# Nanobody mutants against an ABM domain-containing protein

The target is a small protein containing an ABM (antibiotic biosynthesis monooxygenase) domain. The nanobody's site covers the target's C-terminal strand, the loop leading into it and parts of the nearby helices.

Target sequence: MSGMNNKAGAVRLSGFLRCLSEDDVELVRQHLPDHIRLTRAEPGCISFEVSQTDDPLVWRVEELFTDRPAFDFHQQRTRASAWFKATSAIPRDYEITTLP

Starting nanobody: EVQLVESGGGLVQPGGSLTLSCAASGFTVSTVDNAWYRQAPGKKRELVAGIDKDGNTDYMDSVKGRFTISRDNAKNSVYLQMNSLRAEDTAVYYCATRLIVPLDSPRKDKLINLWGQGTLVTVSS

Predicted complex (target, then binder):
């Protein structure tokens, strides 16, 4: 019955990716499709959404993972990715919530 | 209070070496991912090297085999050894990390992007 405890400890990340220039926006557009595809293929990814807001420089980020180990796996995979290499200097403004 | 302070930059001739240091305070470097970035004049800031909490390293293609990132947990510091320096390595180098810190509410955390002030490396004949 470990799945019940895992779901009770689901991890949500929400916030914004705040590009500093149009060059940053282009990096996001170039690398985001693969990042979404690979993230959604992770076994512990429940949902993963990244969308541009009315401000062209600002992207809303919403992520949900089954538990902390799933979230940590995502962080490690992301760090080794082309997405991270291209976009990691772009400011991020994120909150992380562990669901009851 | 959390802080990163870079040092070790300077003027060096092509082919030379430098070691950059990044001293951390207010948190333990071994519990987080650490990275070096650089920004050349008129260029975008770019990731140079990273080391994760498990010790795995990664490098941008142009520095592989020349640069080495490392961590000294006893000194709570991260290093970038730069060998075979080239003119295109001229930049301000920044140490950076991402910290997850608790908020006042239970079960809520904040992701903080922490940067040092940078150290200048100039490679010039």
């Amino acid at each position: 019955m470990s799945g019940m405890n895992n779901k009770a400890g689901a991890v949500r990340l929400s916030g914004f990716l705040r590009c500093l220039s149009e060059d940053d926006v282009e990096l996001v557009r170039q690398h985001l499709p693969d990042h979404i595809r690979l993230t959604r293929a992770e076994p512990g990814c429940i949902s993963f959404e990244v969308s541009q807001t009315d401000d062209p420089l600002v992207w809303r980020v919403e992520e949900l993972f089954t538990d902390r180990p799933a979230f940590d796996f995502h962080q490690q995979r992301t760090r080794a990715s082309a997405w991270f290499k291209a976009t990691s200097a772009i400011p991020r403004d994120y909150e992380i919530t562990t669901l009851p | 209070e959390v802080q990163l302070v870079e040092s070790g930059g300077g003027l060096v001739q092509p082919g030379g070496s430098l070691t950059l240091s990044c001293a951390a305070s207010g948190f333990t470097v071994s519990t987080v991912d650490n990275a070096w970035y650089r920004q050349a004049p008129g260029k975008k800031r770019e990731l140079v090297a990273g080391i994760d909490k498990d010790g795995n390293t990664d490098y941008m293609d142009s520095v592989k085999g020349r640069f080495t990132i490392s961590r000294d947990n006893a000194k709570n510091s991260v290093y970038l050894q730069m060998n075979s320096l080239r003119a295109e390595d001229t930049a301000v180098y920044y140490c950076a990390t991402r910290l997850i810190v608790p908020l006042d509410s239970p079960r809520k955390d904040k992701l903080i992007n922490l940067w040092g002030q940078g150290t200048l490396v100039t490679v010039s004949s």

All structures and outcomes here are computed predictions, and none has been measured in an experiment. Residues are numbered sequentially along each chain, not by an antibody scheme. Every mutation is in the nanobody, and each mutant is built from and compared with the working design, the best one so far.

1. What does D109E, in CDR3, do to the starting nanobody? Predicted binding is far stronger, and this mutant becomes the working design. Both residues form a backbone hydrogen bond with target I96, but glutamate adds a salt bridge to target R68, probably because its extra methylene brings the charge within reach. Nanobody R98 also gains a hydrogen bond to the backbone of target S88.

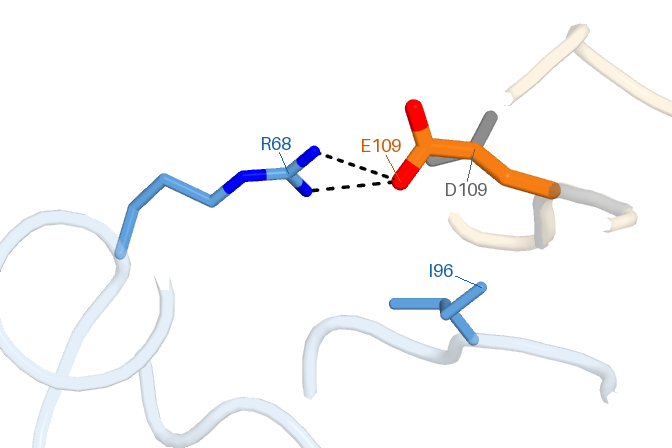
D109E, with the old side chain in gray, the new one in orange, and target R68 and I96 in blue. Dashes in these pictures mark polar contacts in a single prediction; the description keeps to bonds found in a majority of the models.

2. How does R98F, an aromatic replacement in CDR3, fare? Predicted binding is about the same, so R98 stays. Arginine hydrogen-bonds to the backbone of target S88 and I90 but sits near the like-charged target R92. Phenylalanine instead rests against target R79, F84 and R92, while nanobody N113 loses its hydrogen bond to the R92 backbone. The gains and losses may cancel.

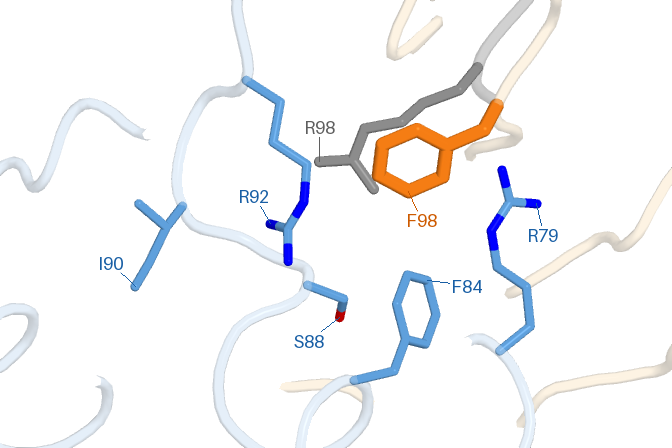
R98F with target R79, F84, S88, I90 and R92.

3. What happens when R107G removes a CDR3 side chain? The mutant is predicted to bind about as well and is not kept. Packing against target T98 and P100 disappears, but the backbone hydrogen bond with T98 survives, suggesting that the side chain contributes little.

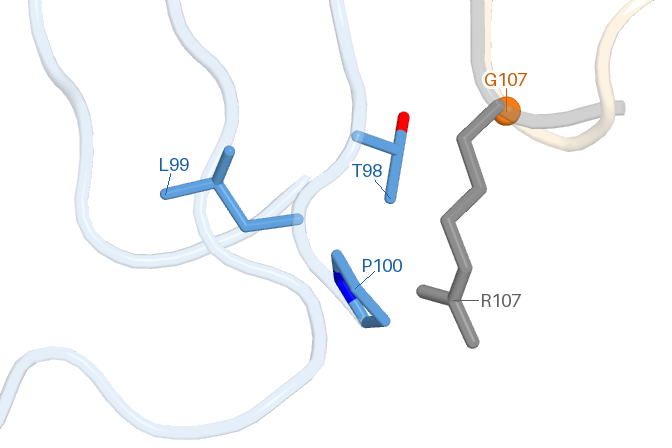
R107G beside target T98, L99 and P100.

4. What is the effect of K110S in CDR3? Predicted binding is weaker, and lysine stays. A salt bridge with target D93 gives way to a hydrogen bond to the backbone of target Y94. Elsewhere, nanobody R98, R107 and N113 lose contacts while K44 and W115 gain them, so the cost may reflect a wider shift in the interface.

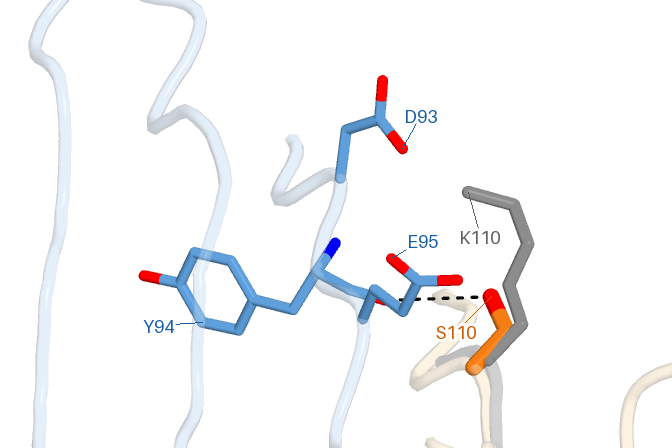
K110S with target D93, Y94 and E95.

5. How do the CDR3 mutations R107N and K108P perform together? The mutant is predicted to bind far worse and is set aside. Asparagine still contacts target T98, but the backbone-to-backbone bond is gone, as is packing on target P100. Position 108 only grazes the target before and after. Proline restricts the backbone and may disturb its pairing with the target strand, though neither mutation is isolated here.

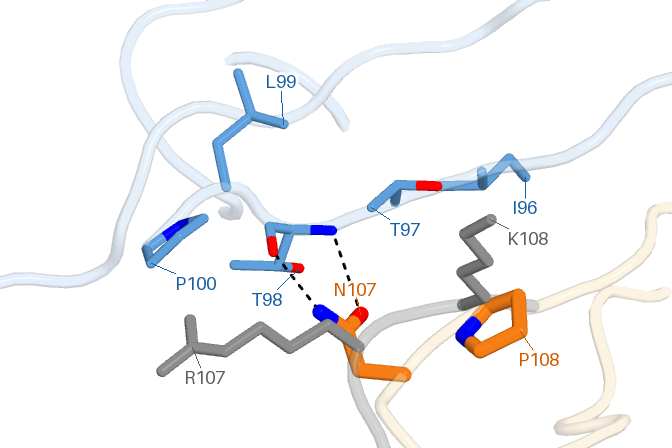
R107N and K108P along target I96 through P100.

6. What comes of combining E109D with K110R in CDR3? Predicted binding weakens, so the working design stands. Arginine preserves the salt bridge with target D93, whereas aspartate loses the one with target R68. Given the first mutant, the shorter acid is the likelier cause.

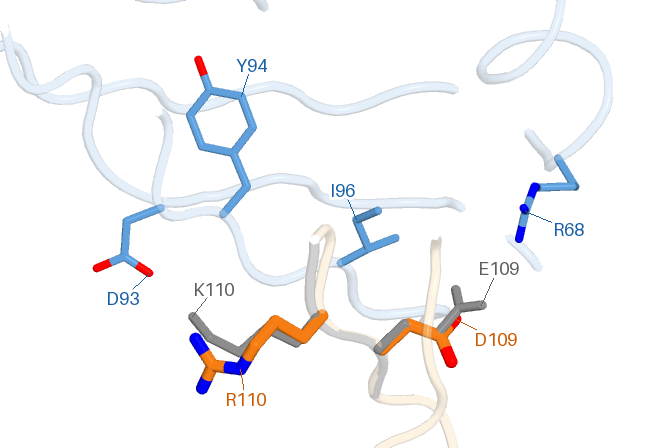
E109D and K110R with target R68, D93, Y94 and I96.

7. What does D58N, an acid-to-amide swap in CDR2, do? This mutant is predicted to bind worse and is dropped. Aspartate forms a salt bridge with target K85, while asparagine makes no lasting contact. Because the two are similar in size, the charge is probably what matters.

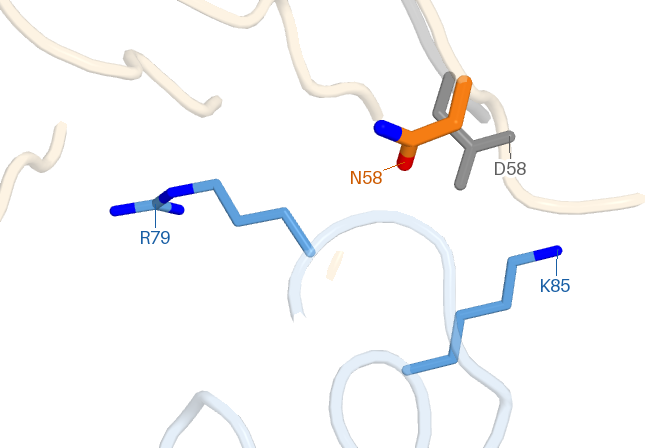
D58N near target R79 and K85.

8. How does the CDR3 charge reversal R98D turn out? Predicted binding hardly changes, and arginine is retained. Aspartate removes the positive charge near target R92, but gives up the hydrogen bonds to target S88 and I90 and finds no stable partner. Relief from repulsion may simply offset those losses.

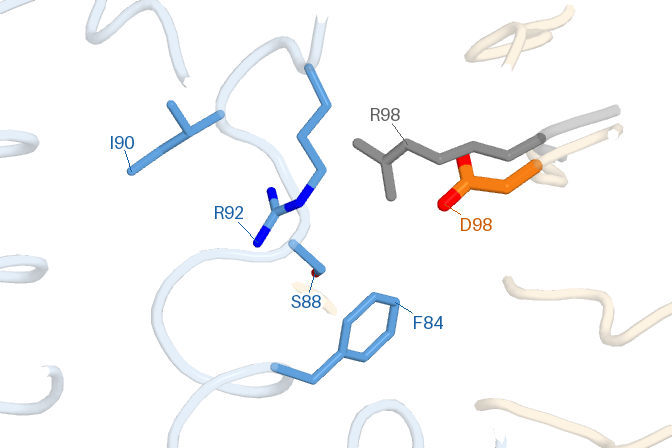
R98D with target F84, S88, I90 and R92.

9. What follows when N113Q lengthens an amide in CDR3? The mutant is predicted to bind better and becomes the working design. Asparagine hydrogen-bonds to the backbone of target R92, whereas glutamine only brushes target S88 in this model. These contacts do not explain the gain.

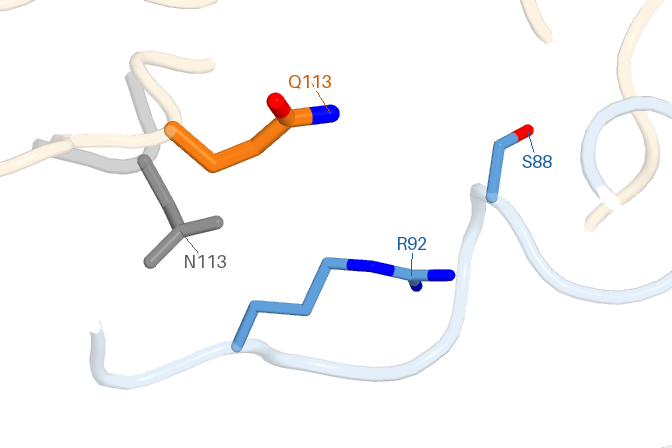
N113Q beside target S88 and R92.

10. How does R98Y in CDR3 compare with this working design? Predicted binding is similar, so it is not adopted. Like arginine in this background, tyrosine lies against target F84, and it adds packing on target R92 and a hydrogen bond to the target S88 backbone. However, nanobody framework residues R45 and L47 lose their packing on target A89 and F84, respectively, perhaps offsetting any benefit.

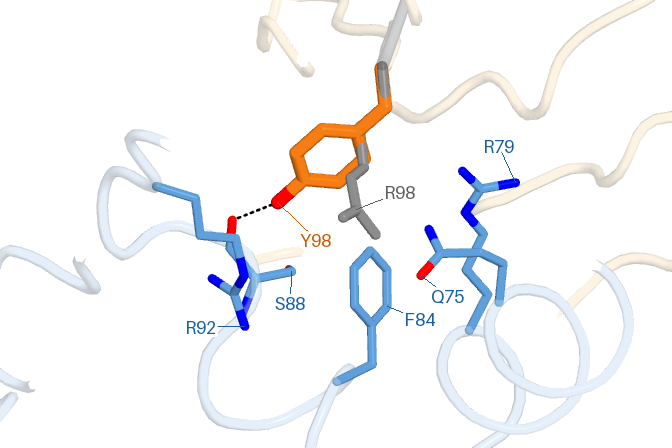
R98Y with target Q75, R79, F84, S88 and R92.

11. What is the result of K108S in CDR3? Predicted binding is weaker, and K108 remains. Lysine makes only glancing contact with target I96 and T97, while serine hydrogen-bonds to target E95. The contacts leave this loss unexplained, a reminder that a new hydrogen bond need not improve a design.

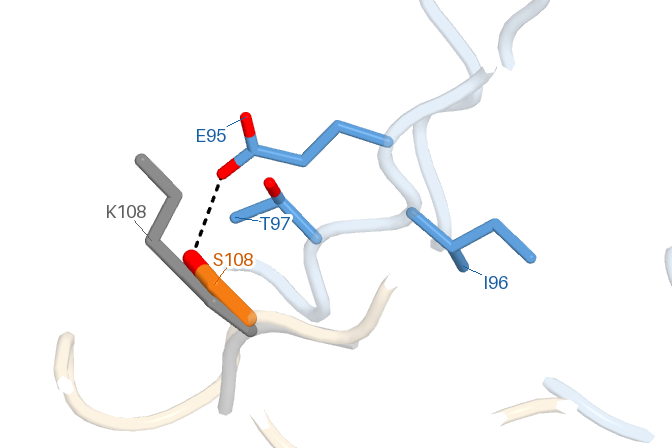
K108S next to target E95, I96 and T97.

12. How does K110V in CDR3 fare? It is predicted to bind about equally well and is not carried forward. The salt bridge with target D93 vanishes, and valine merely skims target Y94, E95 and I96. That bridge therefore looks dispensable. Valine's preference for an extended backbone may explain why it is tolerated where serine is not.

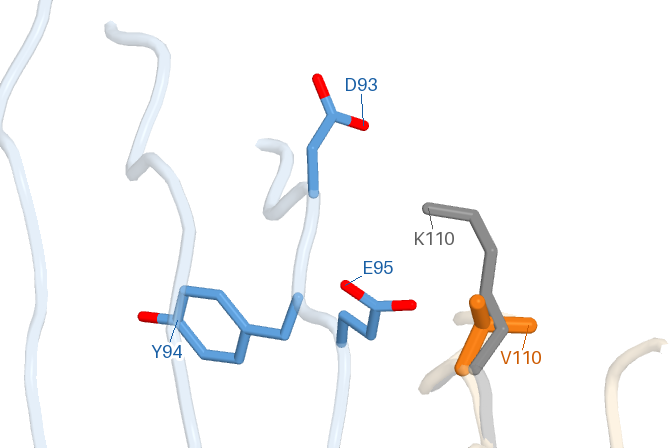
K110V with target D93, Y94 and E95.

13. What happens when D33W in CDR1 accompanies R98F in CDR3? Predicted binding is stronger, and both enter the working design. Position 33 trades its salt bridge with target R79 for tryptophan packing on R79 and target F84. F98 lies against the same residues and target S88, and removes the like charge near target R92. Nanobody L111 and Q113 gain contacts too. The rings plausibly cover this patch together: R98F alone made little difference in an earlier background, and D33W is untested alone.

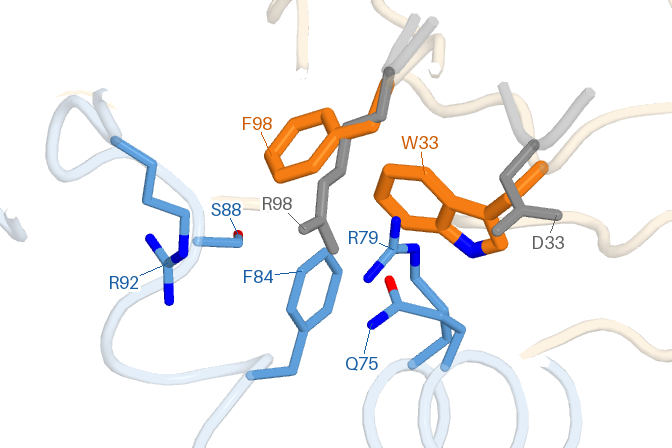
D33W and R98F with target Q75, R79, F84, S88 and R92.

14. What does R107Y do in CDR3? Predicted binding stays level, so arginine is kept. Tyrosine loses contact with target P100 but preserves the packing and backbone hydrogen bond with target T98. As with glycine, the main chain seems to matter more than the side chain.

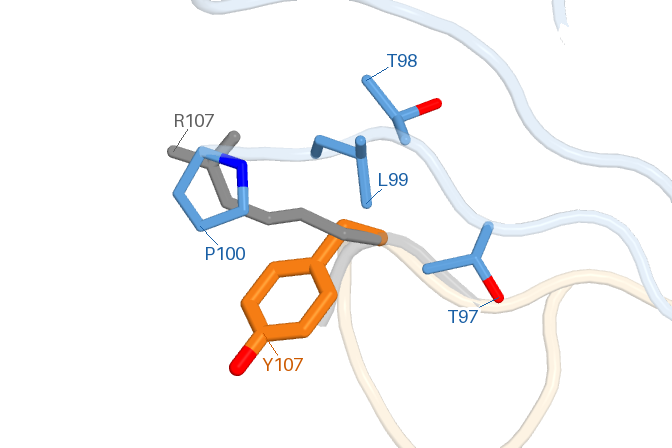
R107Y beside target T97 through P100.

15. How does the CDR3 pair R107N and Q113D perform? The mutant is predicted to bind worse and is discarded. N107 loses packing on target P100 but keeps the backbone pairing with target T98. In the working design, Q113 now hydrogen-bonds to the backbone of target S88, I90 and R92 and nestles against P91 and R92. Aspartate retains only the bond to R92, and nanobody F98 and L111 also lose some packing. These losses suggest Q113D is responsible, though R107N cannot be excluded.

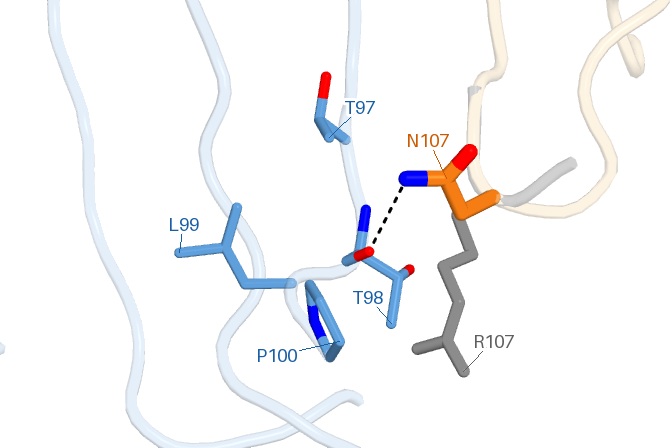
R107N with target T97 through P100.

16. What is the effect of K108I in CDR3? Predicted binding is essentially unchanged, and the working design stands. Isoleucine replaces lysine's faint contacts with packing on target E95, while nanobody R107 stops packing on target T98. Since serine fares worse here, the position may prefer larger residues that suit an extended backbone.

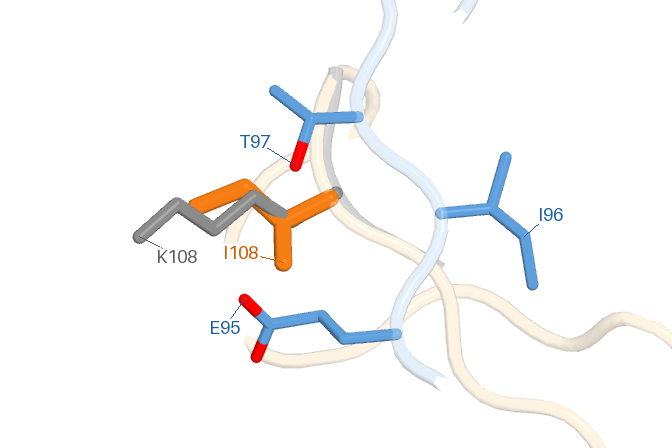
K108I next to target E95, I96 and T97.

The best design overall is mutant 13, which carries D33W, R98F, D109E and N113Q. It is predicted to bind far better than the starting nanobody, and its interface is modelled with confidence.

Final nanobody: EVQLVESGGGLVQPGGSLTLSCAASGFTVSTVWNAWYRQAPGKKRELVAGIDKDGNTDYMDSVKGRFTISRDNAKNSVYLQMNSLRAEDTAVYYCATFLIVPLDSPRKEKLIQLWGQGTLVTVSS

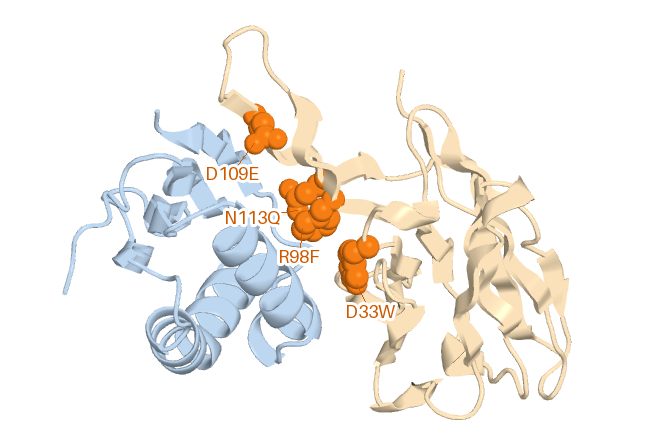
The final complex, with the target in pale blue, the nanobody in pale orange and the side chains that differ from the start as orange spheres.

Against this target, the predictions favor a CDR3 that runs along the C-terminal strand, with nanobody positions 107, 109 and 111 pairing backbone to backbone with target T98, I96 and Y94. They favor glutamate at 109 to reach target R68, an acid at 58 facing target K85, glutamine at 113 beside the target loop, and aromatic rings together at 33 and 98 over target R79 and F84. Nanobody Y37, L47, I100 and L111 supply further packing, though no mutant tests them.

The predictions tolerate glycine or tyrosine at nanobody position 107, isoleucine at 108 and valine at 110. They argue against serine at 108 or 110, a shorter acid at 109 and a neutral amide at 58. Proline at 108 and aspartate at 113 also look best avoided, although each appears only alongside R107N.